# Mutating a minibinder against a HeH/LEM domain-containing protein

The target was a HeH/LEM domain-containing protein.

Target sequence: MPKYTYQGEMGRISARTEAGPVVLPKGTEVELTEEQHEALVDHPVFAALEKSGELFVSEVKKAKSSGKGGKAAADATKAALEAQLATVKAKLTELNIEFGEDENIEDLQAKLDQAN

Starting binder sequence: SNEVRALRRLARAIAYIPDAFEAEEFSSPRSMYRGVLELARLVRRFQGIRGSRRVERFIDLFARFVVRNMSKGYSYEQWERLTDDLLERFLRSN

This is the structural model for those sequences.
């Protein structure tokens, strides 16, 4: 299940999706359904927040960590994780925080959370 | 022009902003204005649109429009239409 963390200037951010409402209080990691996540991929405000580093999206499910998923599901999860990794690394670089290129998303997110 | 096409793309995207919060989440109209302004600027940057004077004036106009009208309870479809109308009026004057 993807997890979303909003770290922008508002106290929370929300969206109505076809898969139900999404509400992200600032600084709180919220687990979304896969359907909610897919509905937000094209949401222009959420996409802008993710690109700017004010919204963090982590995939809890890795191909190996949650058991045997299909190749298509594993490929989609991997692509989402890679995009999120790039966003977190860019923000850490902007903040002048050192990190390992092989660090997982969870460790990178923890570094970012501590700096904020 | 390229800027007009960019403004039309921007208007369609920022029309989502009033749906992203409730008016009661802001302590004042000024804080709502700043929140909307900053979200619209984020969307502008994401779309690769330069922050020219004309573009920034439209963003300011949009943020003020949202503050004035947030309490009216418009649907997303109404916000989309109102934002399109706002841009077209802006383009005729600017």
């Amino acid at each position: 299940m993807p997890k979303y963390t909003y770290q922008g200037e508002m106290g929370r951010i929300s969206a109505r999706t076809e898969a139900g409402p999404v509400v992200l209080p600032k600084g709180t990691e919220v687990e979304l359904t896969e359907e909610q996540h897919e509905a937000l991929v094209d949401h222009p405000v959420f996409a802008a927040l993710e690109k700017s580093g004010e919204l963090f999206v982590s995939e809890v499910k890795k191909a190996k960590s949650s058991g045997k998923g299909g190749k298509a599901a594993a490929d989609a999860t991997k692509a989402a994780l890679e995009a999120q990794l790039a966003t977190v690394k860019a923000k850490l670089t902007e903040l002048n925080i050192e990190f390992g290129e092989d660090e997982n998303i969870e460790d990178l997110q923890a570094k970012l959370d501590q700096a904020n | 022009s390229n800027e007009v096409r960019a403004l039309r793309r921007l208007a369609r995207a920022i029309a989502y902003i009033p749906d992203a919060f409730e008016a009661e989440e802001f302590s004042s109209p000024r804080s709502m204005y700043r929140g909307v302004l900053e979200l619209a600027r984020l969307v502008r940057r994401f779309q690769g649109i330069r922050g020219s004077r004309r573009v920034e004036r439209f963003i300011d106009l949009f943020a003020r429009f949202v503050v004035r009208n947030m309490s009216k309870g418009y649907s997303y479809e109404q916000w989309e239409r109102l934002t399109d109308d706002l841009l077209e009026r802006f383009l005729r004057s600017n």

All structures and binding effects described here were inferred by computation, and none was measured.

## 1. L42V

The mutation L42V, in helix 2 of the binder, left the modelled interface about as good as that of the starting design. Leucine had grazed target A48, L49, S52 and E54, whereas the shorter valine packed against A48 and L49 and the binder shifted position. The rearrangement brought no net gain, so the starting design remained the reference, the best design so far and the basis of the next variant.

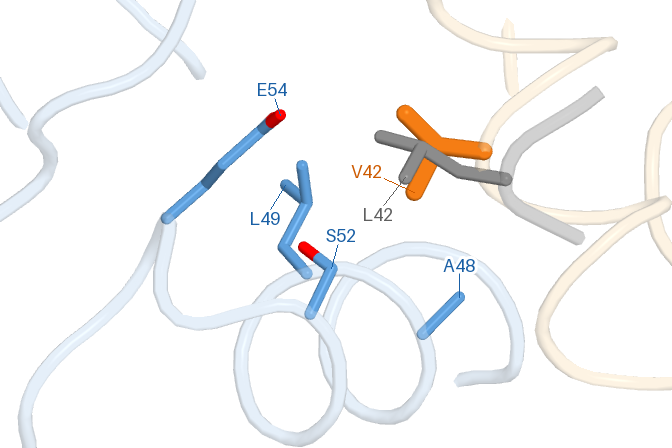
L42V beside target A48, L49, S52 and E54, with the old side chain in gray, the new one in orange and target residues in blue. Dashes in these pictures mark polar contacts in a single prediction; the description keeps to bonds found in a majority of the models.

## 2. E22K

Reversing a charge in helix 1 with E22K made little difference to the modelled interface. Glutamate had only brushed target R12. Lysine placed a positive charge near that arginine, and binder L39 lost its packing on target L49. Like charges repel, but long, flexible side chains can often ease the repulsion, which may explain the tolerance. The reference was unchanged.

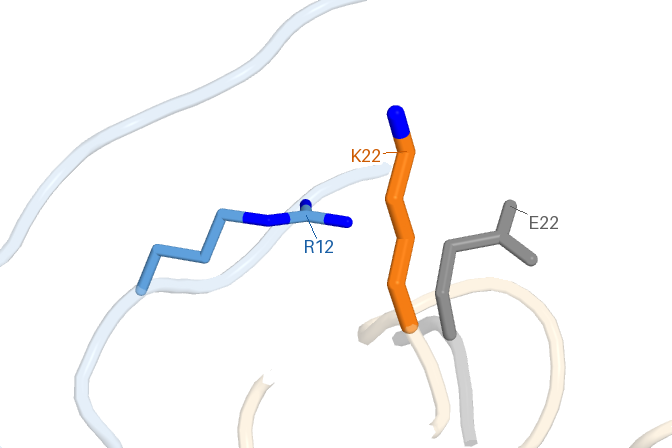
E22K with target R12.

## 3. I17Y and E25Q

When I17Y in helix 1 was combined with E25Q in the following loop, the modelled interface deteriorated severely. In the reference, binder I17 had lightly touched target V45, and binder E25 had packed against target R12 and formed a salt bridge with it. The variant could not be placed reliably on the target, so its contacts were unknown. A bulky tyrosine might have crowded the interface, and glutamine lacked the charge for a salt bridge, but the two effects could not be separated. Both mutations were discarded.

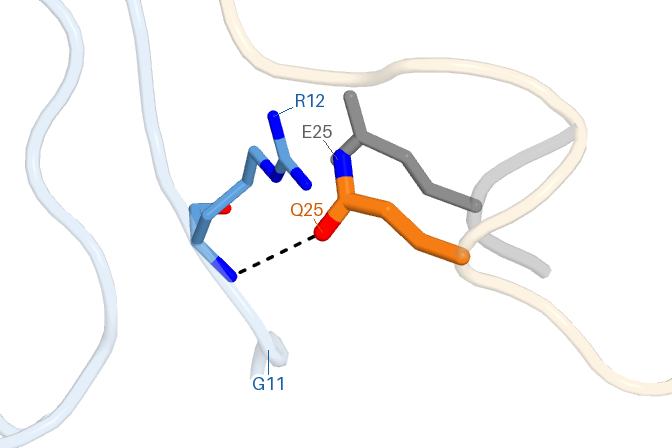
E25Q with target G11 and R12.

## 4. L42I

With L42I, the modelled interface held steady. Like valine, isoleucine exchanged leucine's light contacts for packing on target A48 and L49. This nonpolar patch on a target helix seemed to accept all three aliphatic side chains about equally. Leucine stayed in the reference.

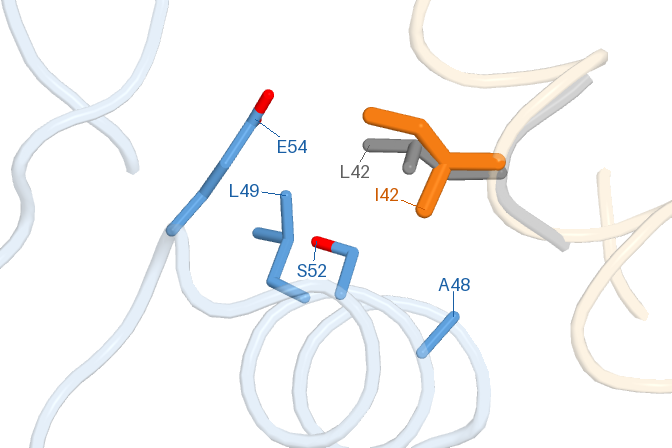
L42I with target A48, L49, S52 and E54.

## 5. F46A

The modelled interface improved with F46A, in binder helix 2. Phenylalanine had lain across target A47, A48 and K51. Alanine kept the packing on A48, and its backbone formed a hydrogen bond to K51, although binder L39 lost its packing on target L49. Removing the ring may have let the helix settle where its backbone could reach the lysine, a reminder that a larger side chain need not fit better. This variant became the reference.

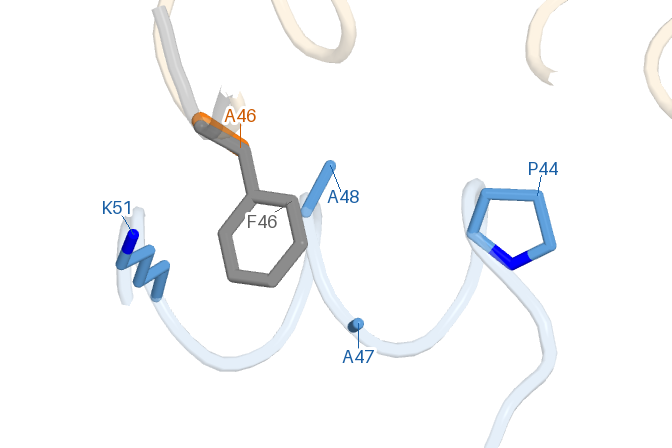
Binder F46A with target P44, A47, A48 and K51.

## 6. E38R

E38R, also in helix 2, improved the modelled interface. The glutamate had no persistent target contact in the reference, and in the starting design it had sat near the like-charged target E9. Arginine packed against E9 and formed salt bridges with both E9 and target E54. A long, positive side chain probably suited these acidic neighbours better, and the mutation was carried forward.

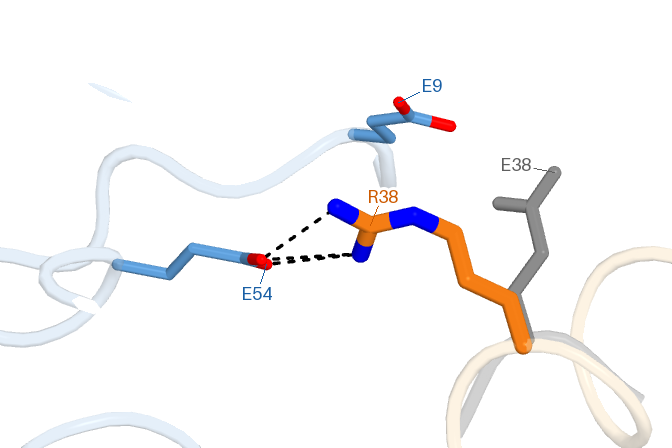
E38R with target E9 and E54.

## 7. I17V and F21I

Two mutations in helix 1, I17V and F21I, together improved the modelled interface. Their own contacts changed little: binder position 17 still grazed target V45, and position 21 still rested on target M10. The gains appeared elsewhere, as binder D19 formed a hydrogen bond to target H43, and binder A20 and L39 packed on target V45 and I13, respectively. Smaller hydrophobic side chains may have allowed a closer fit, though neither mutation could be credited alone. Both entered the reference.

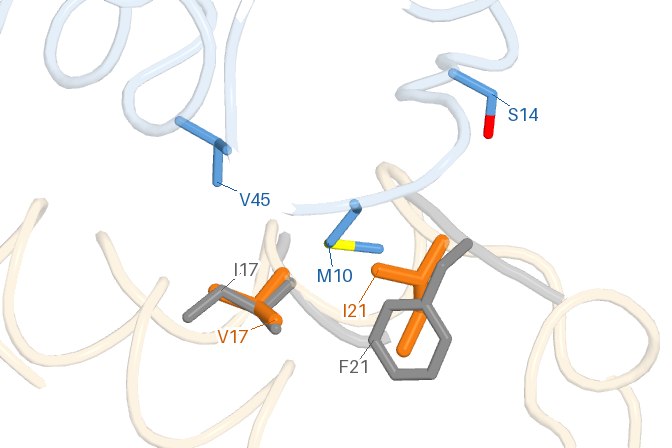
F21I and I17V with target M10, S14 and V45.

## 8. Y76V

In the variant carrying Y76V, in helix 4, the modelled interface improved. Tyrosine had made no lasting contact with the target, and valine only skimmed target R16. However, the backbone of binder Y74, in the adjoining loop, gained a hydrogen bond to R16. The benefit may therefore have been indirect, arising from a small adjustment of that loop. The mutation was kept.

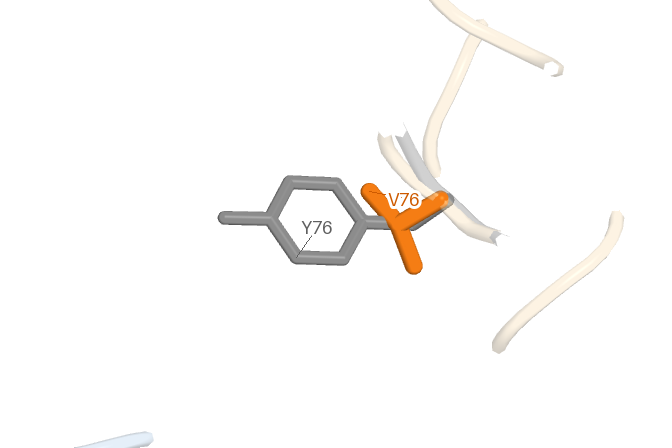
Y76V, with no target residue near enough to be drawn.

## 9. E22N

The modelled interface neither improved nor deteriorated appreciably with E22N. Glutamate had made glancing contact with target R12 and S14, while asparagine packed on R12 and hydrogen-bonded to S14. Binder D19 also gained a backbone hydrogen bond to S14, and binder E25 engaged target G11. The added contacts brought no evident advantage, perhaps because polar groups must give up bonds to water to pair with each other. The reference retained glutamate.

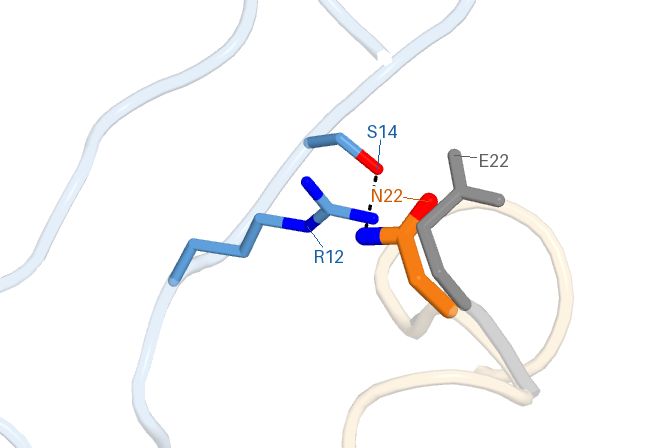
E22N with target R12 and S14, the old binder superimposed on the new pose.

## 10. Y16I

Y16I, in helix 1, caused the modelled interface to deteriorate. Tyrosine had covered both H43 and P44 of the target, but isoleucine reached only H43. Binder D19 lost its hydrogen bond to H43 and its packing on target A15, while gaining contacts with target S14 and R16. Aromatic rings pack well against histidine and proline, and a smaller side chain probably could not span the pair. The variant was set aside.

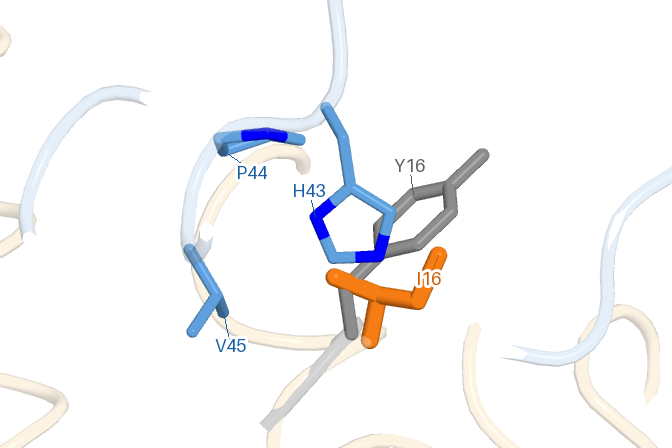
Y16I with target H43, P44 and V45, the old binder superimposed on the new pose.

## 11. F26A

Trimming a loop residue with F26A left the modelled interface on a par with the reference. Phenylalanine had packed on target M10, whereas alanine found no regular partner. Binder E25 also lost its packing and salt bridge with target R12, but binder E22 gained both kinds of contact with target R16, and binder D19 added a backbone hydrogen bond to target S14. The gains may have offset the losses. The mutation was not adopted.

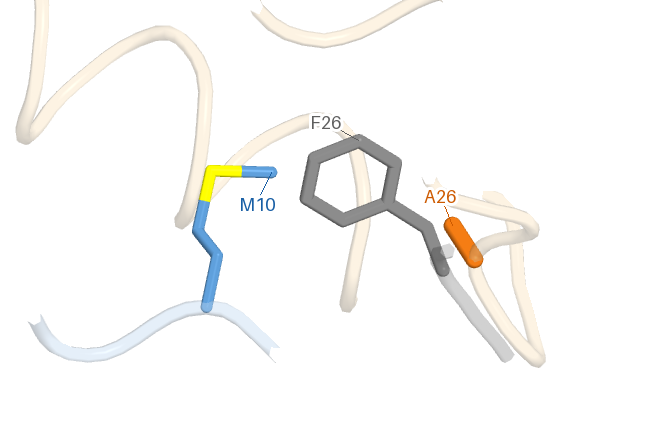
F26A with target M10.

## 12. A20E

The modelled interface deteriorated sharply with A20E, in helix 1. Alanine had nestled against target I13 and V45 while its backbone hydrogen-bonded to S14 on a target strand. Glutamate kept these contacts, added packing on target H43 and F46, and formed a hydrogen bond to H43. Meanwhile, binder D19 lost its own bond to H43, and binder L39 came away from target M10. Fitting a larger side chain into this tight, largely nonpolar site, and burying its charge, probably cost far more than the new contacts returned. Alanine was retained.

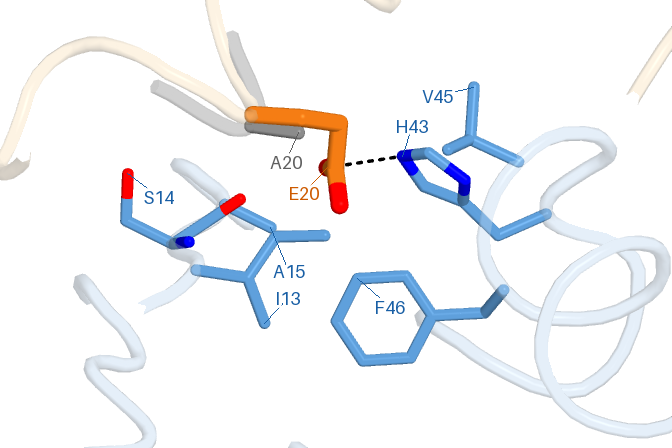
A20E with target I13, S14, A15, H43, V45 and F46, the old binder superimposed on the new pose.

## 13. Q47V

Q47V, in helix 2, had no appreciable effect on the modelled interface. Neither glutamine nor valine made sustained contact with the target, consistent with a position outside the binding surface. Binder D19 gained a backbone hydrogen bond to target S14 without apparent benefit, and the reference stood.

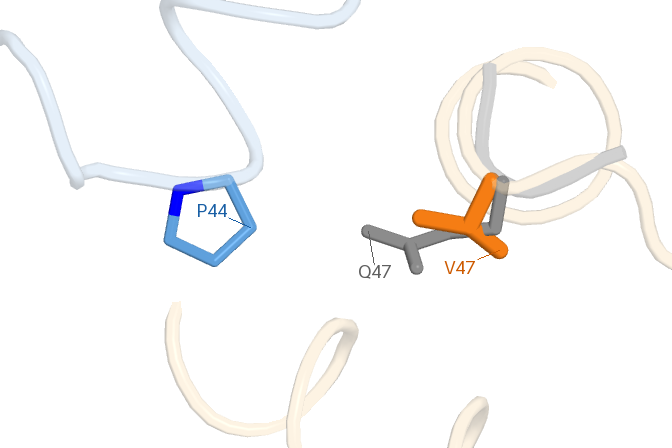
Q47V with target P44.

## 14. Y16G

When Y16G removed the tyrosine side chain altogether, the modelled interface deteriorated. Packing on target H43 and P44 gave way to faint contact with H43 and V45. Despite some new contacts nearby, binder D19 lost its hydrogen bond to H43, and binder A20 lost its packing on target V45 and a hydrogen bond to target S14. Together with Y16I, this suggested that the ring both supplied packing and helped seat its neighbours. Glycine may also have loosened the helix. The reference kept tyrosine.

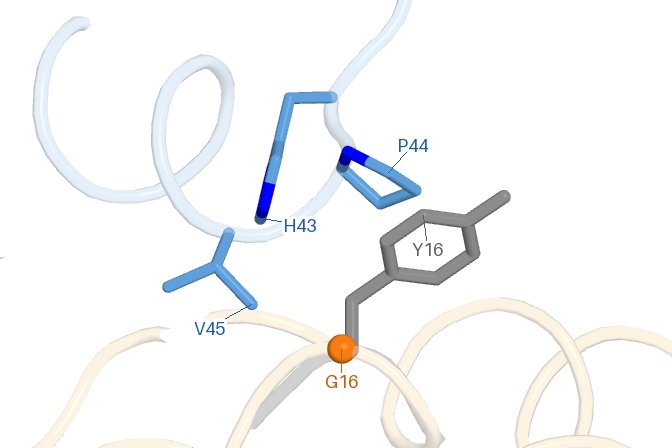
Y16G with target H43, P44 and V45.

## 15. A20Y

A20Y produced a large deterioration in the modelled interface. Alanine had fitted against target I13, S14 and V45, but no dependable bound arrangement emerged for the tyrosine variant. Since a charged and an aromatic replacement both fared badly, lack of room was the simplest shared explanation. The mutation was rejected.

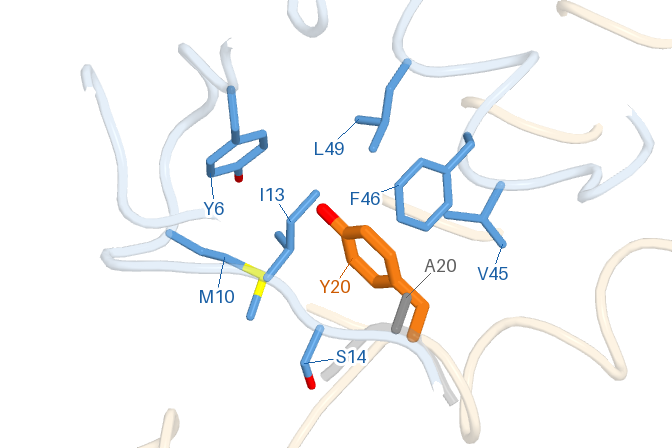
A20Y with target Y6, M10, I13, S14, V45, F46 and L49.

## 16. A13R

After A13R, in helix 1, the modelled interface was about as favorable as before. Arginine packed on target P44 just as alanine had, although binder Y74 lost its backbone hydrogen bond to target R16. Unlike binder position 20, this site apparently had space for a long side chain, but it offered no reward for one. Alanine remained in the reference.

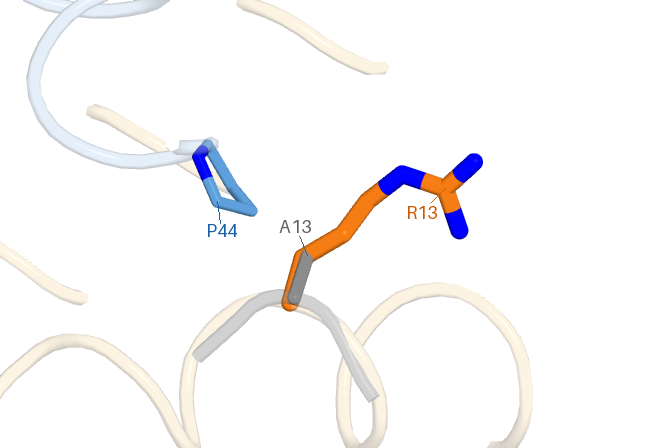
A13R with target P44.

## 17. E25P

The loop mutation E25P improved the modelled interface. Proline preserved glutamate's packing on target R12 but gave up the salt bridge. Elsewhere, binder E22 gained packing and a salt bridge with target R16, and binder D19 gained a backbone hydrogen bond to target S14. The same gains had accompanied F26A without a net benefit, but that variant had also lost packing on target R12 and M10. Proline restricts the backbone and may additionally have held the loop in a suitable shape. The mutation was kept.

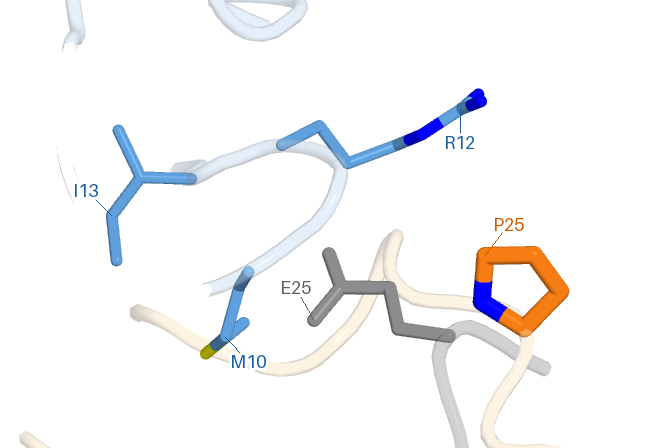
E25P with target M10, R12 and I13.

## The final design

Variant 17 was the best overall, carrying I17V, F21I, E25P, E38R, F46A and Y76V. Its modelled interface was greatly improved over that of the starting design and was predicted with confidence.

Final binder sequence: SNEVRALRRLARAIAYVPDAIEAEPFSSPRSMYRGVLRLARLVRRAQGIRGSRRVERFIDLFARFVVRNMSKGYSVEQWERLTDDLLERFLRSN

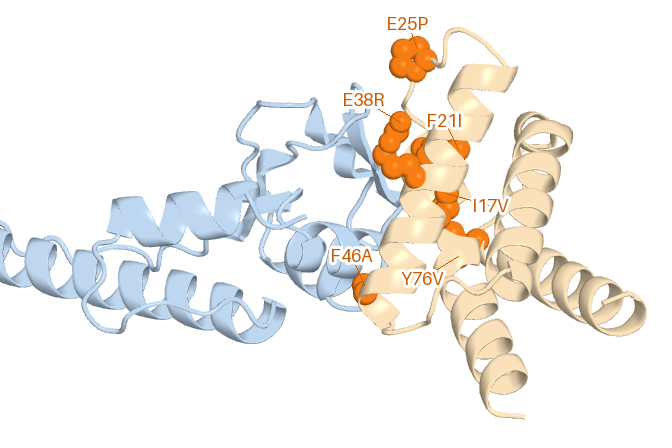
The whole final complex, with the target in pale blue, the binder in pale orange and side chains that differ from the start as orange spheres.

## What the predictions favored

Binder helix 1 carried the centre of the modelled interface. The strongest preference was for a small residue at position 20, where alanine fitted against target I13 and V45 and its backbone bonded to target S14. The predictions also favored an aromatic tyrosine at position 16, over target H43 and P44, and modest aliphatic side chains at positions 17 and 21, tested only as a pair. Binder D19 made polar contacts with target S14, R16 and H43, although it was never mutated. Binder E22 ended in a salt bridge with R16, but had tolerated replacement before that bridge formed.

In the following loop, proline was favored at position 25, against target R12, while the untested binder A23 and E24 added hydrogen bonds along target G11, R12 and S14. On helix 2, the predictions favored alanine over phenylalanine at position 46 and accepted leucine, isoleucine or valine at position 42. They preferred arginine to glutamate at position 38, near the acidic target E9 and E54, although only its packing on E9 persisted in the final model. In helix 4, valine was preferred to tyrosine at position 76, possibly by helping binder Y74 reach target R16.

The changes to avoid, according to the predictions, were a large side chain at binder position 20, loss of the ring at position 16, and the combination of I17Y with E25Q. Overall, they favored compact side chains that let the binder's backbone approach the target, with an aromatic ring kept over target H43 and P44.